A β-strand with free backbone groups, flanked by nonpolar side chains and ending in an acidic loop, sets a binder three tasks at once: pairing hydrogen bonds, covering a greasy surface and accommodating a negative charge. This was the site offered to a 124-residue nanobody (VHH) by a DUF397 domain-containing protein from Thermomonosporaceae. All structures and binding outcomes here were predicted by computer, and none was measured.

Target sequence: MKNARTAELERDFPAWMVWVSRQGACWGAVRRDPKSNLTPTVIADSEDELRAALAVQPSGGELSR

Starting nanobody: EVQLVESGGGLVQPGGSLRLSCAASGFTFSDYKMSWVRQAPGKGLEWIGRISKDGITAYNPSLESLVTISRDNSKNTLYLQMNSLRAEDTATYYCARLDSGVLIITNDRGEAVWGQGTTVTVSS

The two are predicted to dock like this:
Amino acid sequence: MKNARTAELERDFPAWMVWVSRQGACWGAVRRDPKSNLTPTVIADSEDELRAALAVQPSGGELSR
Amino acid sequence: EVQLVESGGGLVQPGGSLRLSCAASGFTFSDYKMSWVRQAPGKGLEWIGRISKDGITAYNPSLESLVTISRDNSKNTLYLQMNSLRAEDTATYYCARLDSGVLIITNDRGEAVWGQGTTVTVSS
């Protein structure tokens, strides 16, 4: 499910594809890296919990240097 | 001595159905959210869905029409029903006990308790 709130999260965390369950009870994000077979995934009970978890993940443009 | 043991994997034809089981021991099963996760050969971990202690489910939207998660707390067992199986559903399937409201699936399995996995091969 995509809506304005998932789009806002994707603008703030552009390396992540964000979705929400149909009933709004589960928020998910998956990070795709075209140079890796890994697909890190975050699953949370709310938008606020997902946002907090994404804020501490490495982003595509902010990976460790 | 917390243990999760998956079973029910095997070879199945495309279009077929399969039910996987996850037997839990060493903890109070009814107190925990549970999840299924899979890993196809050469790919990363893919979250399938979760079920609350009260039986409320949420699913990966790409899989939601194909899978059903259930639990039987009297038998300490988690189930995954899969229907209309395709070759891309070939994977090792893991059950996981969730210790928090946030699950992070990365290069390693993080802070959840995981089973050893059961392998499903979909081939004709």

Numbering ran sequentially along each chain, without an antibody scheme. At the start, CDR3 lay alongside the target strand. Binder Leu103 and Ile105 made backbone hydrogen bonds with target Ile43 and Thr41, respectively, while binder Ile104 rested on target Val42. Binder Lys33 and Arg50 formed salt bridges with target Asp45, and framework Trp47 covered target Trp19, Cys26 and Ile43. Each mutant was built on the best design so far, called the parent sequence, and compared with it.

For L103Q with I105V, predicted binding improved over the starting sequence. Both CDR3 positions kept their backbone bonds, and the smaller Val105 still lay against target Thr41. Binder Asn107 gained a hydrogen bond to the backbone of target Ser36, while framework bonds to target Asn37 and Thr39 disappeared. Neither mutation could be credited alone, and both were carried forward.

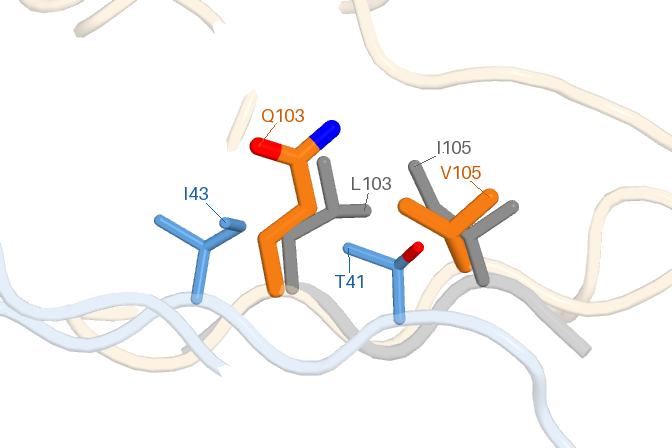
L103Q and I105V beside target Thr41 and Ile43, with old side chains in gray, new ones in orange and target residues in blue. Each close-up shows one of several predicted models, with close polar atoms joined by dashes; the text counts only contacts that most of the models share.

In this binder, Q103Y reduced predicted binding. Tyrosine kept the backbone bond to target Ile43 but gained no steady contact for its ring, and binder Asn107 lost its bond to target Ser36. That loss may have contributed, and Gln103 stayed.

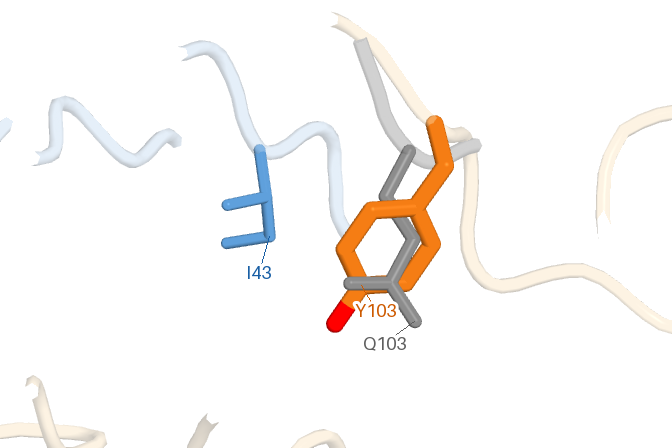
Q103Y beside target Ile43.

Taken as a whole, the mutant with K33E, V105L and N107Y was expected to bind less tightly than the parent sequence. It could not be placed reliably on the target, so its contacts were unknown. The original residues had engaged target Asp45, Thr41 and Ser36, respectively. Reversing the CDR1 charge beside that aspartate was a plausible cause, but the mutations were not separated, and none was kept.

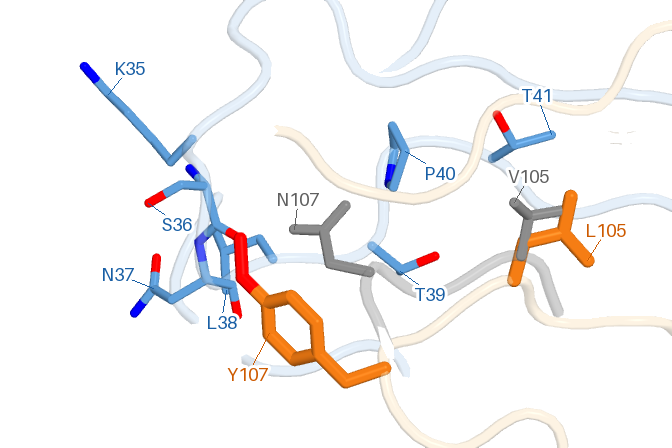
V105L and N107Y with the target stretch from Lys35 to Thr41.

Relative to the parent sequence, S52D, Q103F and N107P together strengthened the modelled association. Position 52 in CDR2 had no stable target contact before or after. Phe103 retained the backbone bond to target Ile43, Pro107 gave up the bond to target Ser36, and binder Val102 came to rest against target Glu49. A nonpolar ring may have suited the strand, or proline may have stiffened the loop. All three entered the parent sequence.

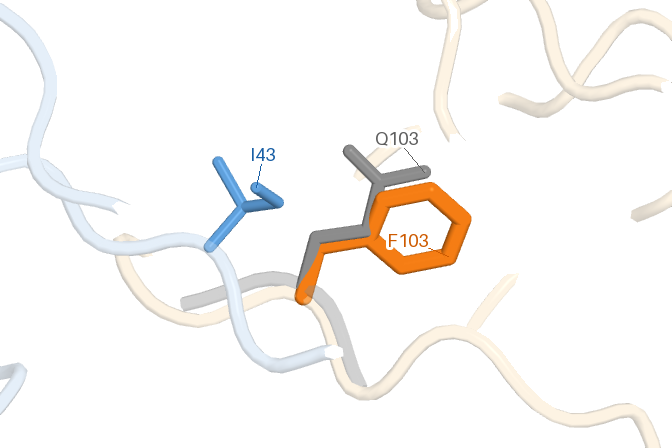
Q103F beside target Ile43.

The predicted affinity conferred by F103L with V105I trailed that of the parent sequence. These returns to the starting residues preserved the backbone bonds to target Ile43 and Thr41, but binder Val102 lost contact with target Glu49. The side chains perhaps influenced how the rest of the loop sat. Phe103 and Val105 remained.

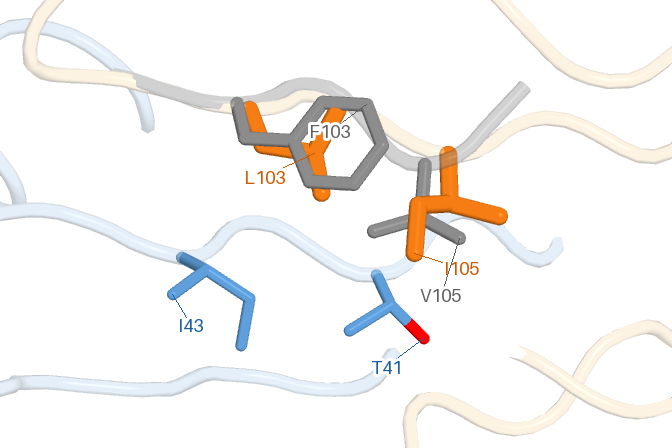
F103L and V105I beside target Ile43 and Thr41.

Had the binder taken on V105Y, the predicted result would have been a large loss of binding. Tyrosine kept valine's backbone bond and packing with target Thr41 and also reached target Ile43, while binder Val102 gained contact with target Ala44. The added contacts did not explain the loss, though fitting so large a ring may have strained the pairing. The mutation was dropped.

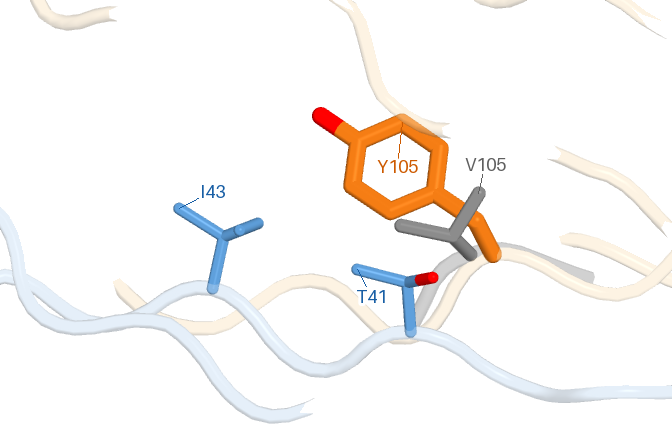
V105Y beside target Thr41 and Ile43.

With I104L, computed binding improved over the parent sequence. Isoleucine had touched target Thr39 and Val42, whereas leucine settled on Val42 alone. Moving the branch point away from the backbone may have allowed a more comfortable nonpolar fit, although the contacts did not establish this. Leu104 was carried forward.

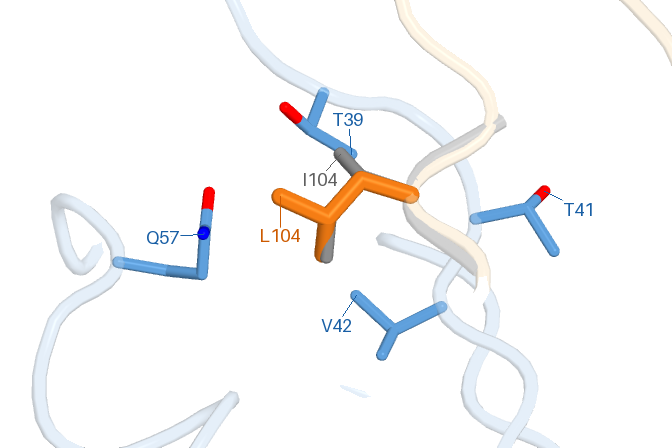
I104L among target Thr39, Thr41, Val42 and Gln57.

In this binder, V105K sharply reduced predicted binding. Valine had sat against target Thr41, but no dependable arrangement of the complex emerged with lysine. A long, charged side chain was probably a poor match for this uncharged stretch of strand, and valine was retained.

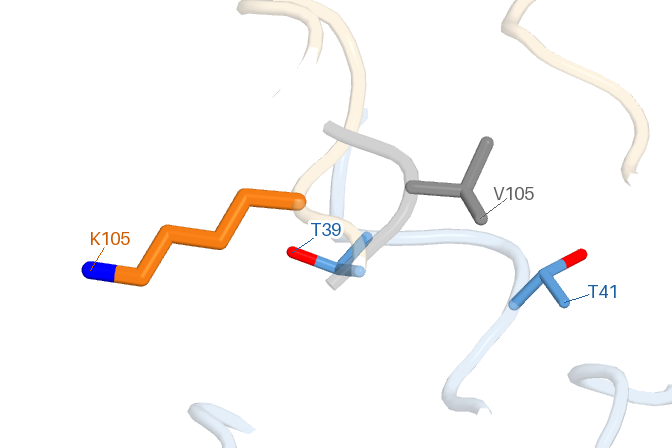
V105K near target Thr39 and Thr41.

Taken alone, the A112S mutant was expected to bind about as tightly as the parent sequence. Neither residue at this CDR3 position made lasting contact with the target, so the added hydroxyl presumably had little to act on. Ala112 stayed.

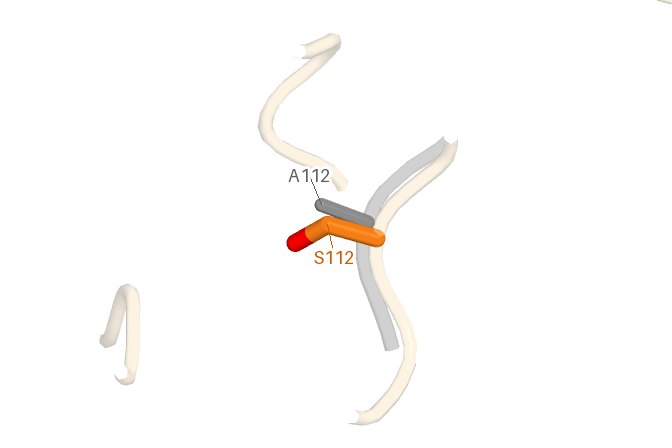
A112S, with no target residue close enough to be drawn.

Relative to the parent sequence, V105I weakened the predicted association. Isoleucine made the same backbone bond and packing contact with target Thr41, so the contacts offered no explanation. Because it is only one carbon larger than valine, the result suggested a tight limit on space. The parent sequence was unchanged.

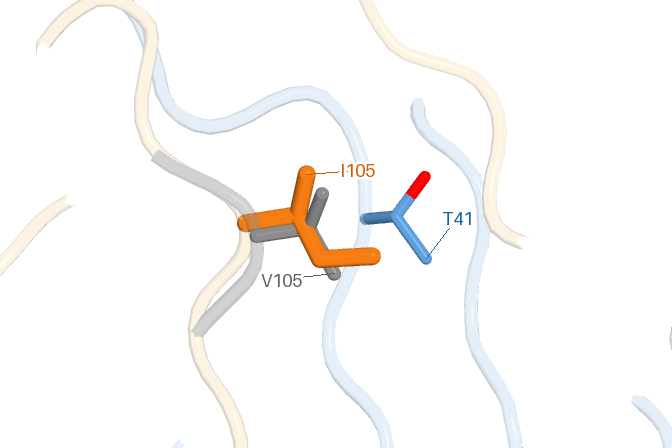
V105I beside target Thr41.

The computed affinity conferred by K33E fell far below that of the parent sequence. The CDR1 lysine had formed a salt bridge with target Asp45, and glutamate put a negative charge beside that same carboxylate. Exchanging attraction for repulsion most likely caused the loss, and Lys33 was kept.

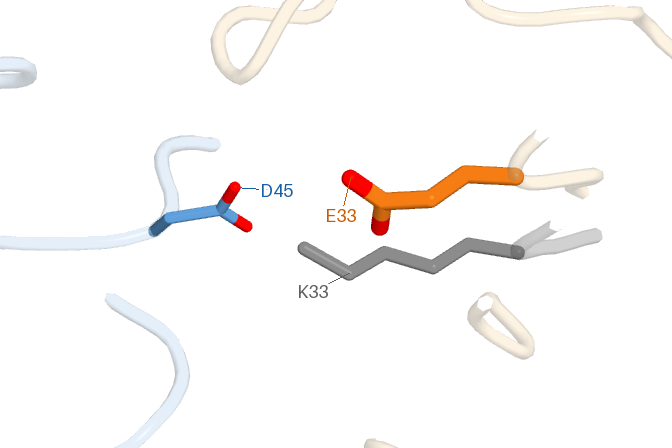
K33E beside target Asp45.

Had the binder adopted R50Y and G101Y, a large loss of binding would have been expected. In CDR2, Tyr50 preserved arginine's hydrogen bond to the target Ala25 backbone and its contact with Cys26, and also reached Ile43, but the salt bridge to Asp45 was gone. In CDR3, Tyr101 kept the backbone bond to target Asp45 and leaned on Asp45 and Glu49, while binder Val102 gained contact with target Ala53. The extra packing apparently could not replace a charge pair, though losing glycine's flexibility may also have mattered. Neither mutation was retained.

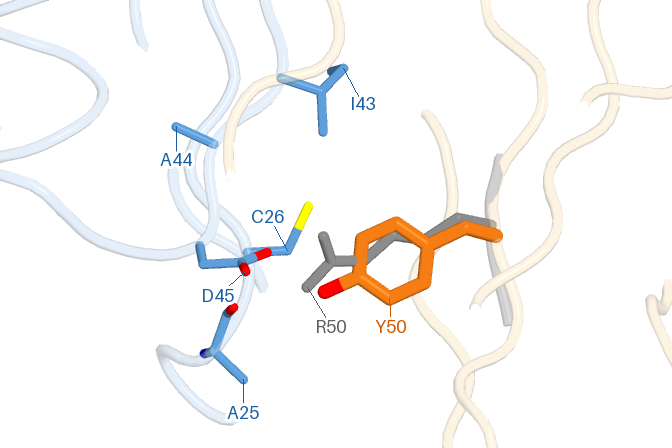
R50Y among target Ala25, Cys26, Ile43, Ala44 and Asp45.

For V105T, predicted binding deteriorated relative to the parent sequence. Threonine kept valine's contacts with target Thr41, added a hydrogen bond to its backbone and touched target Pro40, while binder Val102 lost contact with target Glu49. Since threonine and valine are similar in shape, the cost of partly burying a hydroxyl may have outweighed the new bond. Val105 stayed.

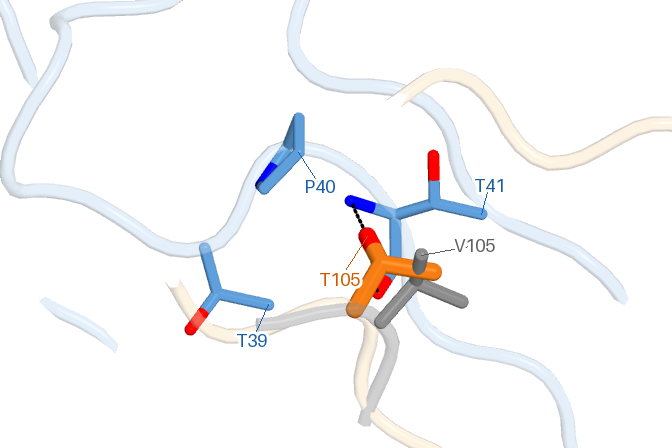
V105T beside target Thr39, Pro40 and Thr41.

In this binder, F103V, L104T and T106R together greatly reduced predicted binding. The parent residues had lain along target Ile43, Val42 and Thr39, respectively, but the mutant's placement was too uncertain for contacts to be read. Removing nonpolar surface while adding a bulky charge may have upset the strand pairing. No single mutation could be blamed, and all were discarded.

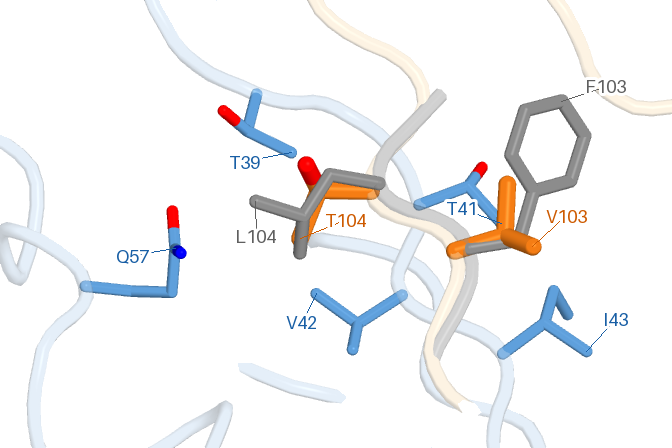
F103V and L104T near target Thr39, Thr41, Val42, Ile43 and Gln57.

On its own, the V102Y mutant was predicted to bind less tightly than the parent sequence. Valine had rested on Glu49 in the target helix, whereas tyrosine lay against target Val42, Ala44 and Ala53. The backbone bond between binder Gly101 and target Asp45 was lost, suggesting that the ring found room by displacing its neighbour. Val102 remained.

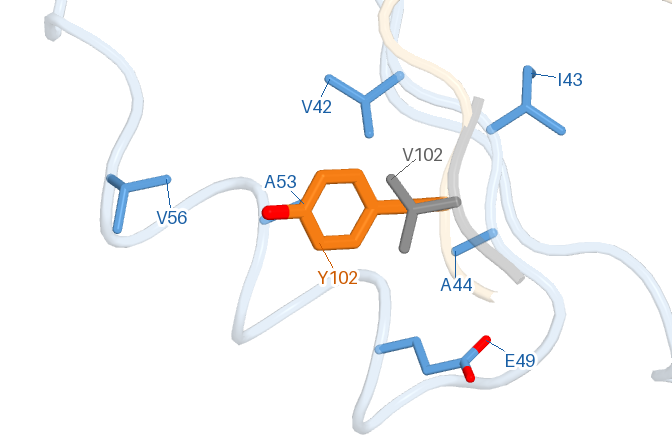
V102Y among target Val42, Ala44, Glu49 and Ala53.

Relative to the parent sequence, G101Y, L104S and V105F severely weakened the modelled association. Tyr101 kept its backbone bond and added packing against target Asp45 and Glu49. Ser104 only grazed target Val42 and its surroundings, where leucine had packed, and Phe105 still touched target Thr41 but lost the backbone bond to it. Losing both nonpolar cover and strand pairing was a likely explanation, and the set was not kept.

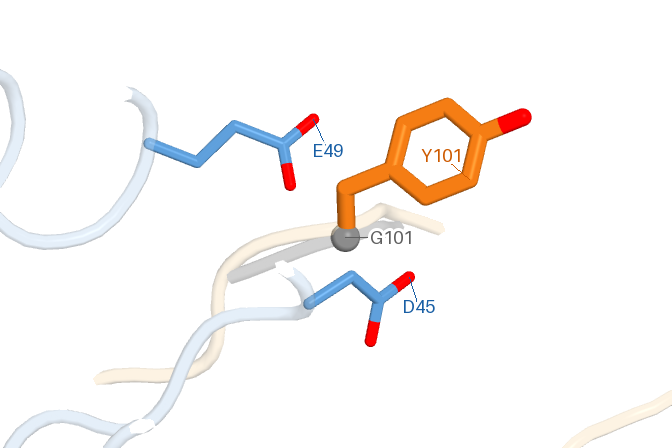
G101Y beside target Asp45 and Glu49.

The predicted affinity conferred by L98H exceeded that of the parent sequence. Leucine at this CDR3 position had made no stable target contact, and histidine only brushed target Ile43. However, binder Val102 gained packing against target Ala53, as did binder Phe103 against target Ile43. The benefit therefore seemed indirect, perhaps arising from a better seated loop. His98 was carried forward.

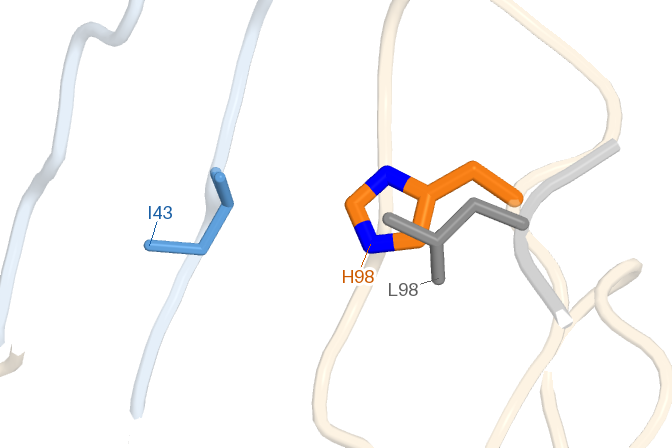
L98H near target Ile43.

Had this His98 binder taken on V105I, the computed result would have been a large loss of binding. The backbone bond and packing with target Thr41 persisted, and binder Pro107 gained contact with target Leu38, so the contacts again failed to explain the outcome. The penalty was greater than before, possibly because the loop now had less room to adjust. Val105 was retained.

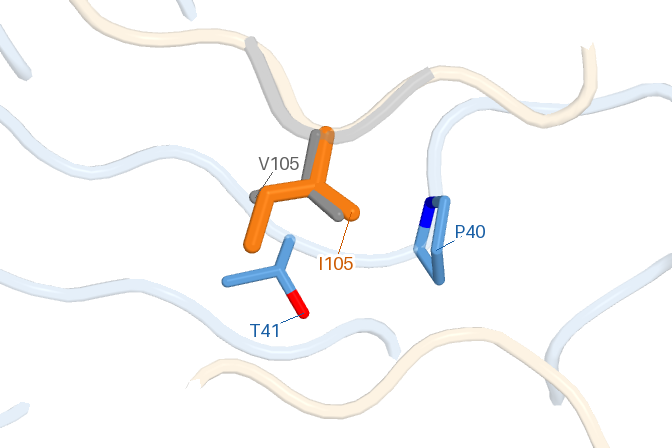
V105I beside target Pro40 and Thr41.

The best design overall carried S52D, L98H, L103F, I104L, I105V and N107P relative to the start. It was predicted to bind far better than the starting nanobody, and its interface was modelled with confidence.

Final sequence: EVQLVESGGGLVQPGGSLRLSCAASGFTFSDYKMSWVRQAPGKGLEWIGRIDKDGITAYNPSLESLVTISRDNSKNTLYLQMNSLRAEDTATYYCARHDSGVFLVTPDRGEAVWGQGTTVTVSS

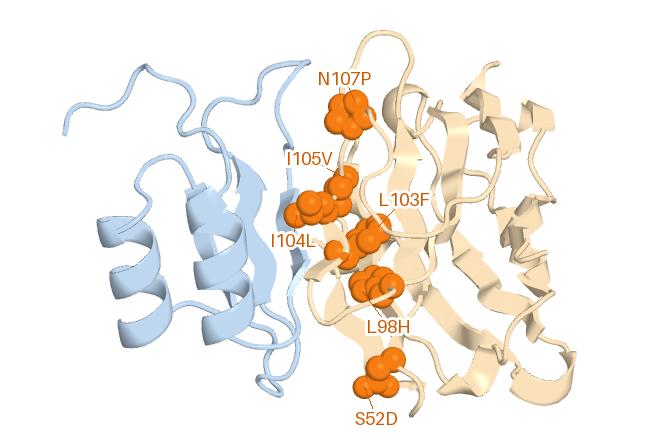
The whole final complex, with the target in pale blue, the binder in pale orange and side chains that differ from the start as orange spheres.

For this target, the predictions favored a CDR3 that paired with the exposed backbone, with binder positions 101, 103 and 105 bonded to target Asp45, Ile43 and Thr41. Position 105 did best with small, nonpolar valine, which outperformed isoleucine, threonine, tyrosine and lysine in single mutants. Leucine was preferred to isoleucine at 104, over target Val42, and valine to tyrosine at 102, against the target helix. Phenylalanine suited 103, though its contribution was never isolated, and His98 appeared to help from the margin.

Around that pairing, the favored design kept positive charges at binder Lys33 and Arg50 beside target Asp45, with the more direct evidence for Lys33. Binder Trp47, Ala58 and Pro61, which were never varied, covered the surface around target Trp19 and Cys26, and binder Thr106 rested on target Thr39. The predictions argued against a negative charge facing target Asp45, against polar replacements at binder 105 and probably 104, and against bulky side chains that gained contacts at the expense of a salt bridge or a backbone hydrogen bond.